Substitutions in a nanobody modelled against a DUF2147 protein

The target was a DUF2147 domain-containing protein from Alphaproteobacteria.

Target sequence: MLTMLFAMAAAAQSADSVVGTWHSPVKNGIIDIQKCGSSLCGTLQSGDDIKANPAAKDVNNKDEAQRGRQLKGIQMLSGFSWDGSAWSGGKVYNPSDGGTYSGKITPVDANSLKLRGCIIWPACKTDTWTRVR

Starting nanobody, numbered sequentially along the chain: EVQLLESGGGEVQPGGSLRLSCAASGFTFSRSVMSWYRQAPGKQREWVSTITPSDWTVYAESVKGRFTISRDNAKNTLYLQMSSLRAEDTAVYYCAKPRRPSDAGNPNYKLYWGQGTLVTVKP

Computed backbone of the complex, before any changes:
Amino acid sequence: MLTMLFAMAAAAQSADSVVGTWHSPVKNGIIDIQKCGSSLCGTLQSGDDIKANPAAKDVNNKDEAQRGRQLKGIQMLSGFSWDGSAWSGGKVYNPSDGGTYSGKITPVDANSLKLRGCIIWPACKTDTWTRVR
Amino acid sequence: EVQLLESGGGEVQPGGSLRLSCAASGFTFSRSVMSWYRQAPGKQREWVSTITPSDWTVYAESVKGRFTISRDNAKNTLYLQMSSLRAEDTAVYYCAKPRRPSDAGNPNYKLYWGQGTLVTVKP
């Protein structure tokens, strides 16, 4: 019994283990991940730009009508589907350039996940996010 | 009309350095993803590096730590600083951009290409 529980906790996390607040190494972003329907929703809560200016706006957004919105609270993650081992097929909005990139979120353990973001195939990079809470 | 013009190629000894440039026009360079590719004699064209408008960079494993992609948005110019050059780096180097910003992550995306600049690493 204990060995099976340990192996399950060490080898695979449930789809829901990605829910929570996470630290990204990219500009020290703090991202809240919640389930939204059968997908994930991720919102930007803090980061280097927000710490420097809590009223920072989404000024690089390609849609001019959106540029006046505050950076804090914007949706960065959307459109993910669980494929049995990872949340794939998602979109990651990057306010630093206004670009929306493809994303895959893989739970690693209770306190870490990997975000694989692709600029343009095959130009992909994987970052490890660490749980804040 | 989109134009991409590479320059800076030439002959260099092993271990040497070169800086390639790509002059861009006909699009909003500062808002575009930009890439370098290369094609060695008798080989398929292969991806080298990509940079976003916010200077997020990714490199092919074969060039990590030796090549640096950069951009100067004021000059509409893409750069590739190559160092520690090896014989296998001999190729025609191409500047490229996607036709649409929404092509990220699509393996069947289409690119605009430059004419290329030849880099030869001699013994």

All structures and outcomes described here were computed, and none was measured experimentally.

With p.Trp56Phe + p.Val58Thr + p.Pro98Ala in place, the binder was predicted to fall far short of the starting nanobody, which remained the template, or best design so far. The original residues had lain against target Gly117, Ile119, Ile120, Ala123 and Lys125. No reliable pose emerged, so weakened hydrophobic packing was only a possible cause.

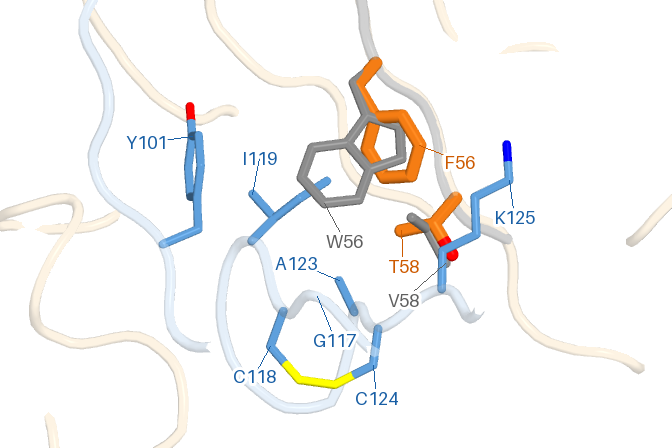
Substitutions p.Trp56Phe + p.Val58Thr on the template's pose near target Ile119 and Ala123, with old side chains gray, new ones orange and target residues blue. Only one of the repeated predictions is pictured each time, with dashes for its possible hydrogen bonds; the text follows the consensus of the predictions, so the two can differ.

Scoring placed p.Ala104Tyr + p.Tyr109Asp below the template. Binder Ala104 had only grazed the target, whereas Tyr109 had covered target Ile120 and Trp121 and hydrogen-bonded to the latter's backbone. Aspartate may suit that nonpolar surface poorly, but the new pose was uncertain.

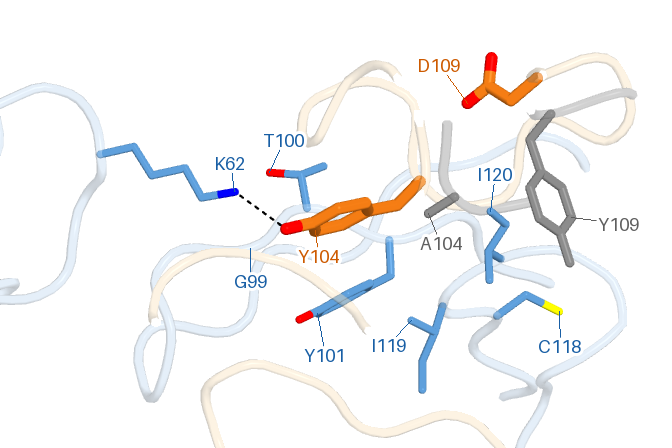
Substitutions p.Ala104Tyr + p.Tyr109Asp near target Tyr101 and Ile120.

As for p.Ala104Arg + p.Tyr109Gln, predicted binding ended up weaker. Binder Gln109 preserved the tyrosine's contacts, and Arg104 gained hydrogen bonds to the target backbone. However, the arginine approached the like-charged target Lys62, and binder Ser54 lost its bond to target Asp97, which may have outweighed those gains.

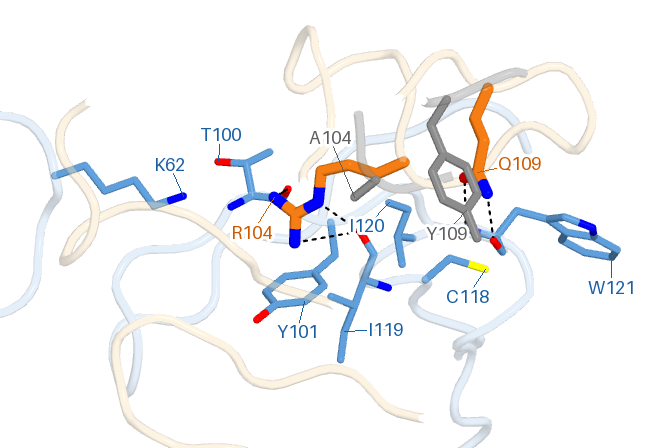
Substitutions p.Ala104Arg + p.Tyr109Gln near target Lys62 and Trp121.

The model flagged p.Thr52Ser + p.Ala104Tyr + p.Gly105His as probably tighter, and this design became the template. Unlike alanine, binder Tyr104 rested on target Thr100, Tyr101, Ser102 and Ile119 and formed a backbone-to-backbone hydrogen bond with target Trp121. Binder Ser52 retained contact with target Ile119, while His105 made little contact. The tyrosine was the likeliest contributor, although it was not tested alone.

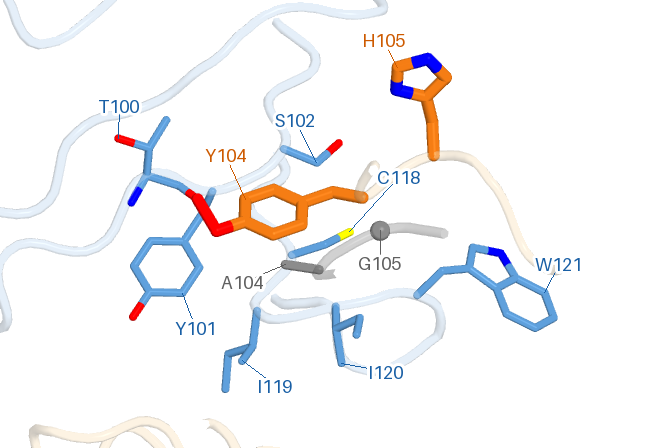
Substitutions p.Ala104Tyr + p.Gly105His near target Ser102 and Trp121.

With p.Trp56Ala + p.Tyr104Ile, the binder was predicted to match the template, which was retained. In a shifted pose, binder Ala56 exchanged target Gly117 and Lys125 for Gly99 and Tyr101, while binder Ile104 kept the backbone bond. New contacts elsewhere may have compensated for the missing rings.

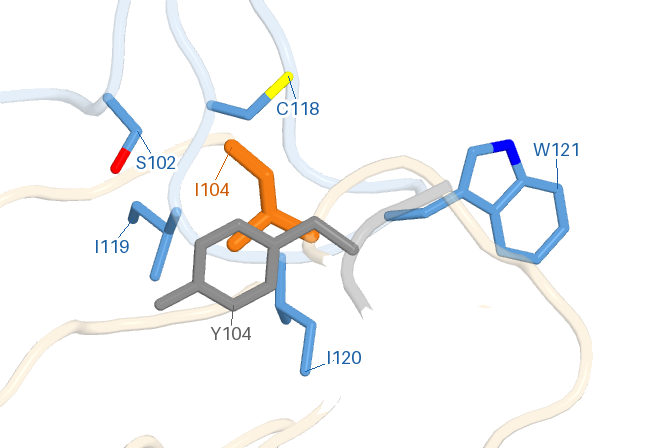
Substitution p.Tyr104Ile near target Ile120 and Trp121, with the template superposed on the new pose.

Scoring put p.Ser52Asn + p.Tyr109Trp below the template. Binder Asn52 gained hydrogen bonds to target Asp97 and Tyr101, but binder Trp109 lost both the packing and the bond with target Trp121. That loss plausibly mattered more than the added polar contacts.

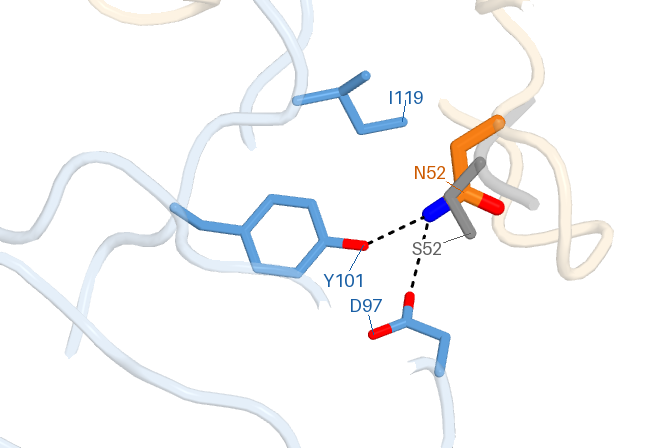
Substitution p.Ser52Asn near target Asp97 and Tyr101.

For p.Val33Tyr + p.Ser102Glu, predicted binding was far weaker. Binder Val33 had sat against target Ile119, and binder Ser102 had brushed target Ile120. A bulky ring or a charge might fit badly beside these isoleucines, though there was no dependable pose to check.

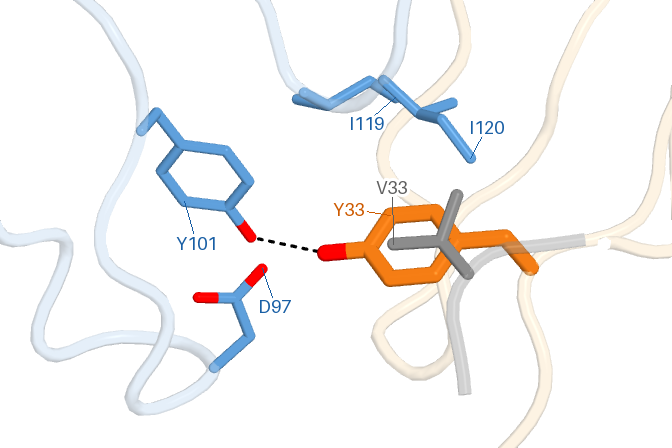
Substitution p.Val33Tyr near target Ile119 and Ile120.

The prediction marked p.Ser52Trp + p.Tyr109Arg as probably much looser. The design could not be placed reliably. Crowding at target Ile119, where the small serine had fitted, and loss of aromatic packing against target Trp121 were both plausible causes.

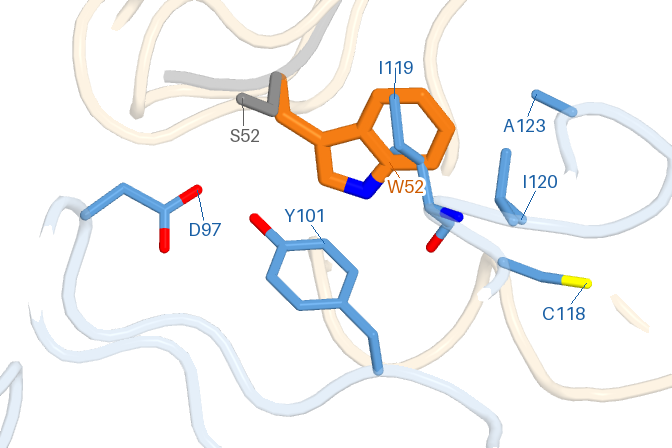
Substitution p.Ser52Trp on the template's pose near target Tyr101 and Ile119.

With p.Ser54Tyr + p.Arg99Val, the binder was predicted to outbind the template and replaced it. Binder Ser54 had touched target Ser96 and Asp97, whereas the tyrosine spread across target Lys62, Asp97, Gly99 and Tyr101. Binder Ser52 gained a hydrogen bond to target Tyr101, and binder Arg31 no longer lay near the like-charged target Arg67. Binder position 99 made no stable contact before or after, suggesting that the broad ring contributed more.

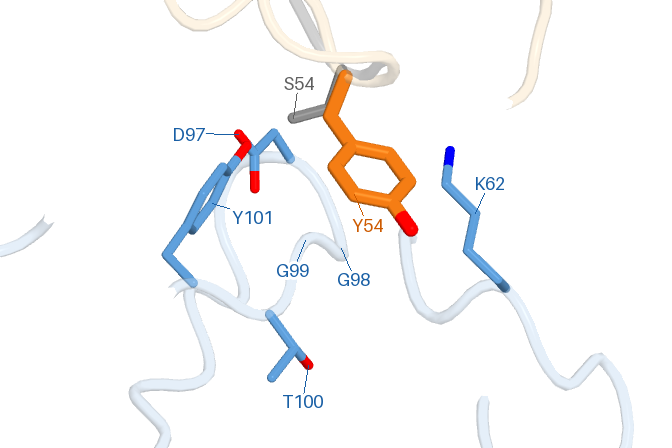
Substitution p.Ser54Tyr near target Lys62 and Tyr101, with the earlier binder superposed on the new pose.

Scoring placed p.Val58Tyr + p.His105Trp far below the new template. In that template, binder His105 had hydrogen-bonded to target Ser102 and reached target Arg116 and Cys118. Tryptophan made no such bonds and met only target Lys91 and Ser102. Binder Tyr58 touched more of the target than valine had, but the pose shifted and binder Thr50 and Ser52 lost contacts, suggesting too much added bulk.

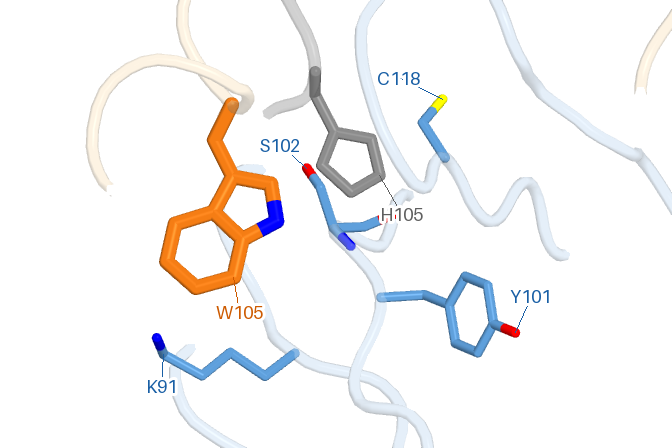
Substitution p.His105Trp near target Lys91 and Ser102, with the template superposed on the new pose.

As for p.Tyr54Phe + p.His105Ala, modelled binding ended up worse. Without the hydroxyl, binder Phe54 lost target Asp97 and Tyr101, while binder Ala105 gave up the histidine's hydrogen bonds and most of its packing. Either loss could have been responsible.

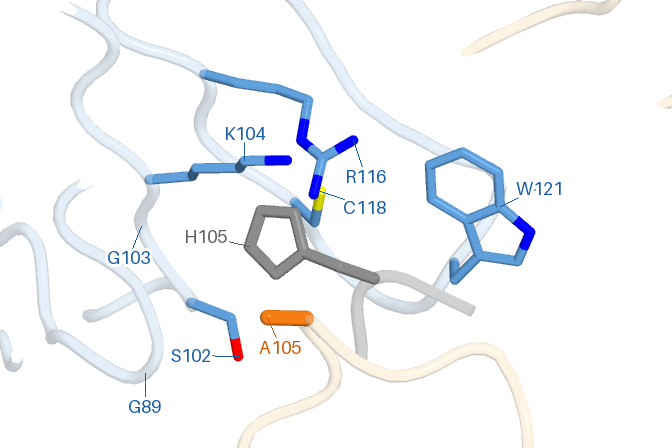
Substitution p.His105Ala near target Ser102 and Arg116.

The model flagged p.His105Phe + p.Tyr109Pro as probably far looser. Binder Phe105 scarcely reached target Ser102, and binder Pro109 kept target Ile120 but lost Trp121. Proline lacks both an aromatic ring and a hydrogen-bond donor, and may also have distorted the binder's CDR3 loop.

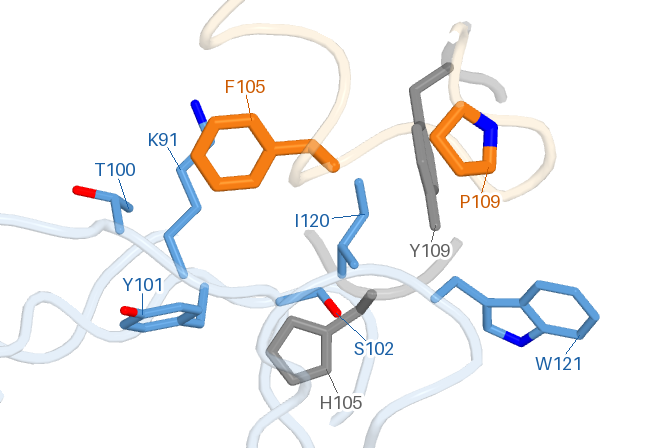
Substitutions p.His105Phe + p.Tyr109Pro near target Ser102 and Trp121, with the template superposed on the new pose.

With p.Tyr54Ser + p.His105Gly, the binder was predicted to underperform the template. Binder Ser54 hydrogen-bonded to target Asn94 but surrendered the ring's broad contact, and binder Ser52 and Trp56 both lost target Tyr101. Binder Gly105 only skimmed target Ser102. The unravelling around target Tyr101 offered a likely explanation.

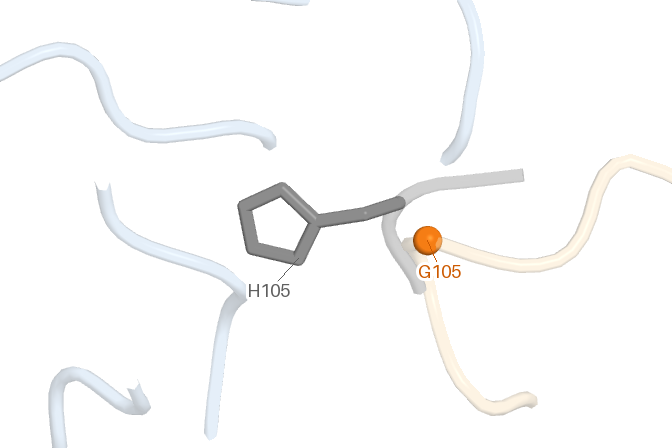
Substitution p.His105Gly, with the template superposed on the new pose and no target residue close enough to draw.

Scoring left p.Asp55Gly + p.Asp103Glu + p.His105Gly level with the template, which was kept. Binder positions 55 and 103 had no lasting target contact in either design. Binder Gly105 bonded to target Ser102 through its backbone, suggesting that the histidine side chain was dispensable.

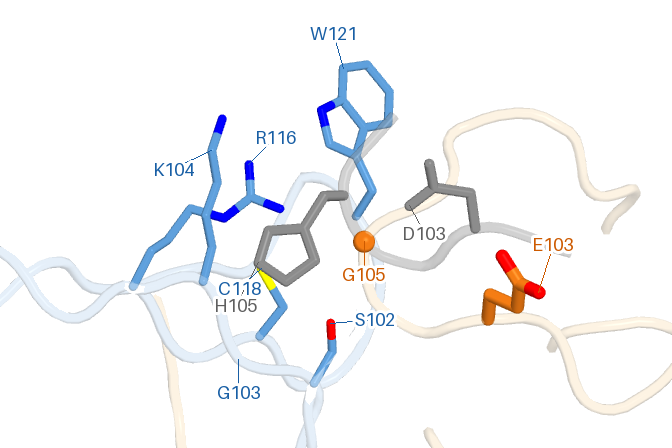
Substitutions p.Asp103Glu + p.His105Gly near target Ser102 and Arg116.

For p.Pro101Ile + p.Tyr104Thr, predicted binding was weaker. Binder Ile101 still met target Ile120, and binder Thr104 kept the backbone bond and added a hydrogen bond to target Ser102. These local contacts did not explain the decline, which may instead have reflected binder Ser52 and Tyr54 parting from target Tyr101.

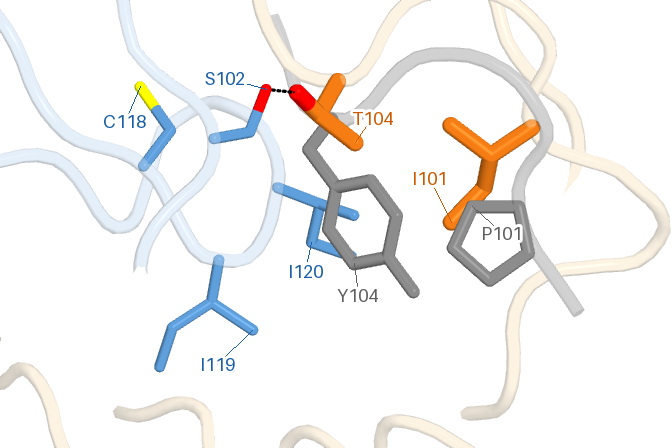
Substitutions p.Pro101Ile + p.Tyr104Thr near target Ser102 and Ile120.

The prediction marked p.Trp56Met + p.Thr57Gln as probably looser. Binder Met56 retained target Tyr101 and Ile119 but not Gly117, Cys118 or Lys125, while binder position 57 stayed peripheral. Because an earlier design had tolerated alanine in place of this tryptophan, lost bulk alone seemed insufficient. Binder Ser52 and Tyr54 again lost target Tyr101, which may have mattered more.

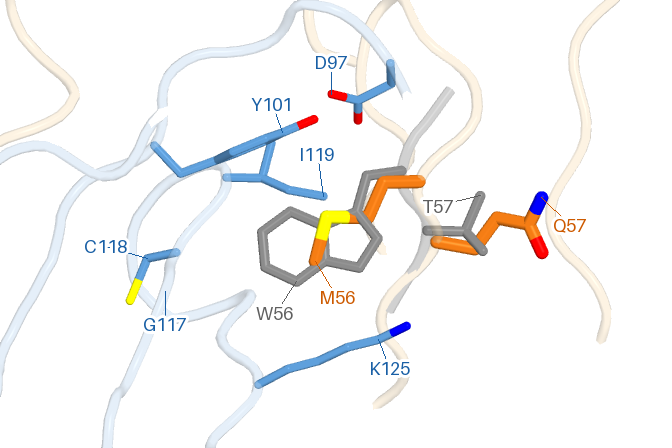
Substitutions p.Trp56Met + p.Thr57Gln near target Tyr101 and Lys125.

With p.Thr50Tyr + p.Tyr104Ser, the binder was predicted to fall far behind the template. Binder Thr50 had fitted against target Ile119 and Ala123, and binder Tyr104 against target Ser102 and Ile120. Crowding at the first site and lost packing at the second were possible, but no trustworthy pose was obtained.

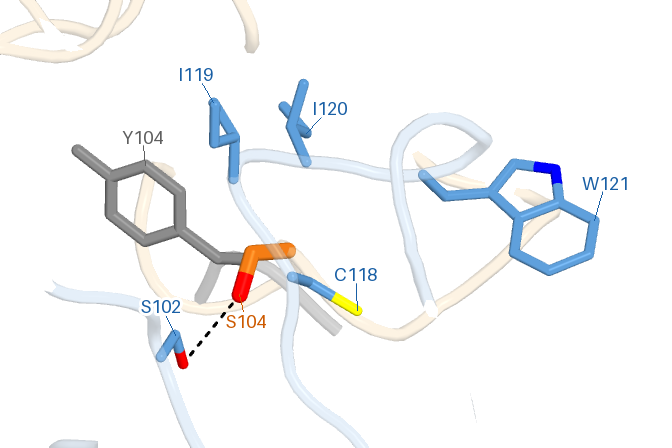
Substitution p.Tyr104Ser near target Ser102 and Ile120.

Scoring placed p.Asp55Gly + p.His105Gly above the template, and both substitutions were carried forward. In place of the histidine's contacts, the backbone of binder Gly105 hydrogen-bonded to target Ser102 and Arg116, perhaps because glycine allowed a close approach. Binder Gly55 made no steady contact. The earlier design that merely matched this template differed only by p.Asp103Glu, so aspartate was preferred at binder position 103, where it now bonded to target Ser102.

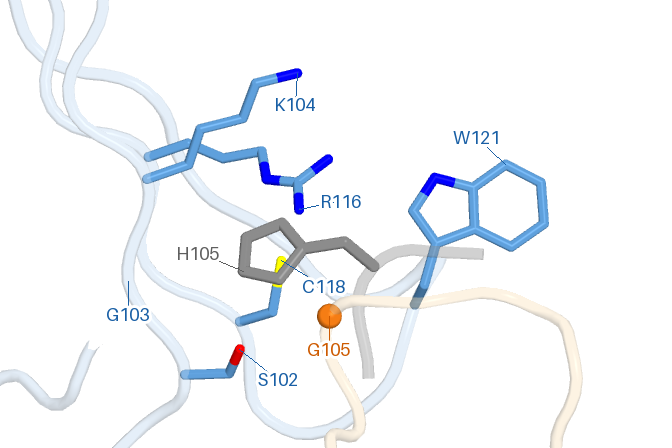
Substitution p.His105Gly near target Ser102 and Arg116.

This design was the best overall, with a confidently modelled interface and a predicted standing far above the starting nanobody. It carried p.Thr52Ser + p.Ser54Tyr + p.Asp55Gly + p.Arg99Val + p.Ala104Tyr, position 105 having returned to its original glycine.

Final sequence: EVQLLESGGGEVQPGGSLRLSCAASGFTFSRSVMSWYRQAPGKQREWVSTISPYGWTVYAESVKGRFTISRDNAKNTLYLQMSSLRAEDTAVYYCAKPVRPSDYGNPNYKLYWGQGTLVTVKP

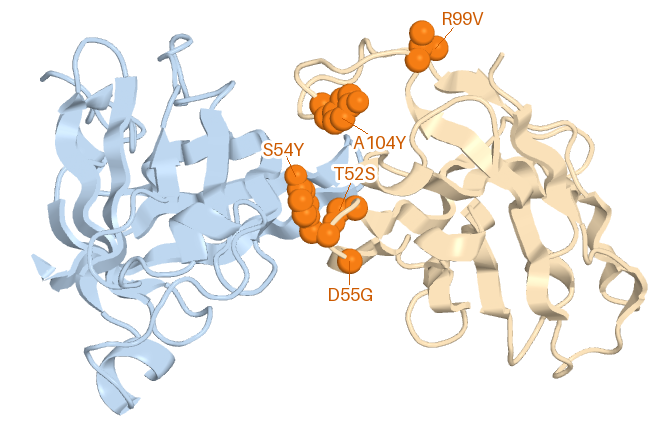
The final complex, with the target pale blue, the binder pale orange and side chains that differ from the start shown as orange spheres.

Taken together, the predictions favored a binder that enclosed the target's hydrophobic stretch from Ile119 to Ala123. On the binder, compact side chains at 33, 50 and 58 did this alongside Trp47, Trp56, Pro98 and Pro107. A small Ser52 and an aromatic Tyr54 in CDR2 held target Tyr101, and designs that lost the serine's bond to it consistently ranked lower. In CDR3, the preferred arrangement had Tyr104 and Tyr109 packing against the hydrophobic stretch and bonding to the backbone of target Trp121, with binder Asp103 and Gly105 bonding to target Ser102.

The predictions disfavored designs that placed large aromatic residues at binder positions 33, 50, 52, 58 or 105, brought a positive charge close to target Lys62, or replaced binder Tyr54 or Tyr109. Because substitutions came in groups, most of these preferences remained inferences. Additional hydrogen bonds did not by themselves improve predicted binding when contacts with target Tyr101 or Trp121 were lost.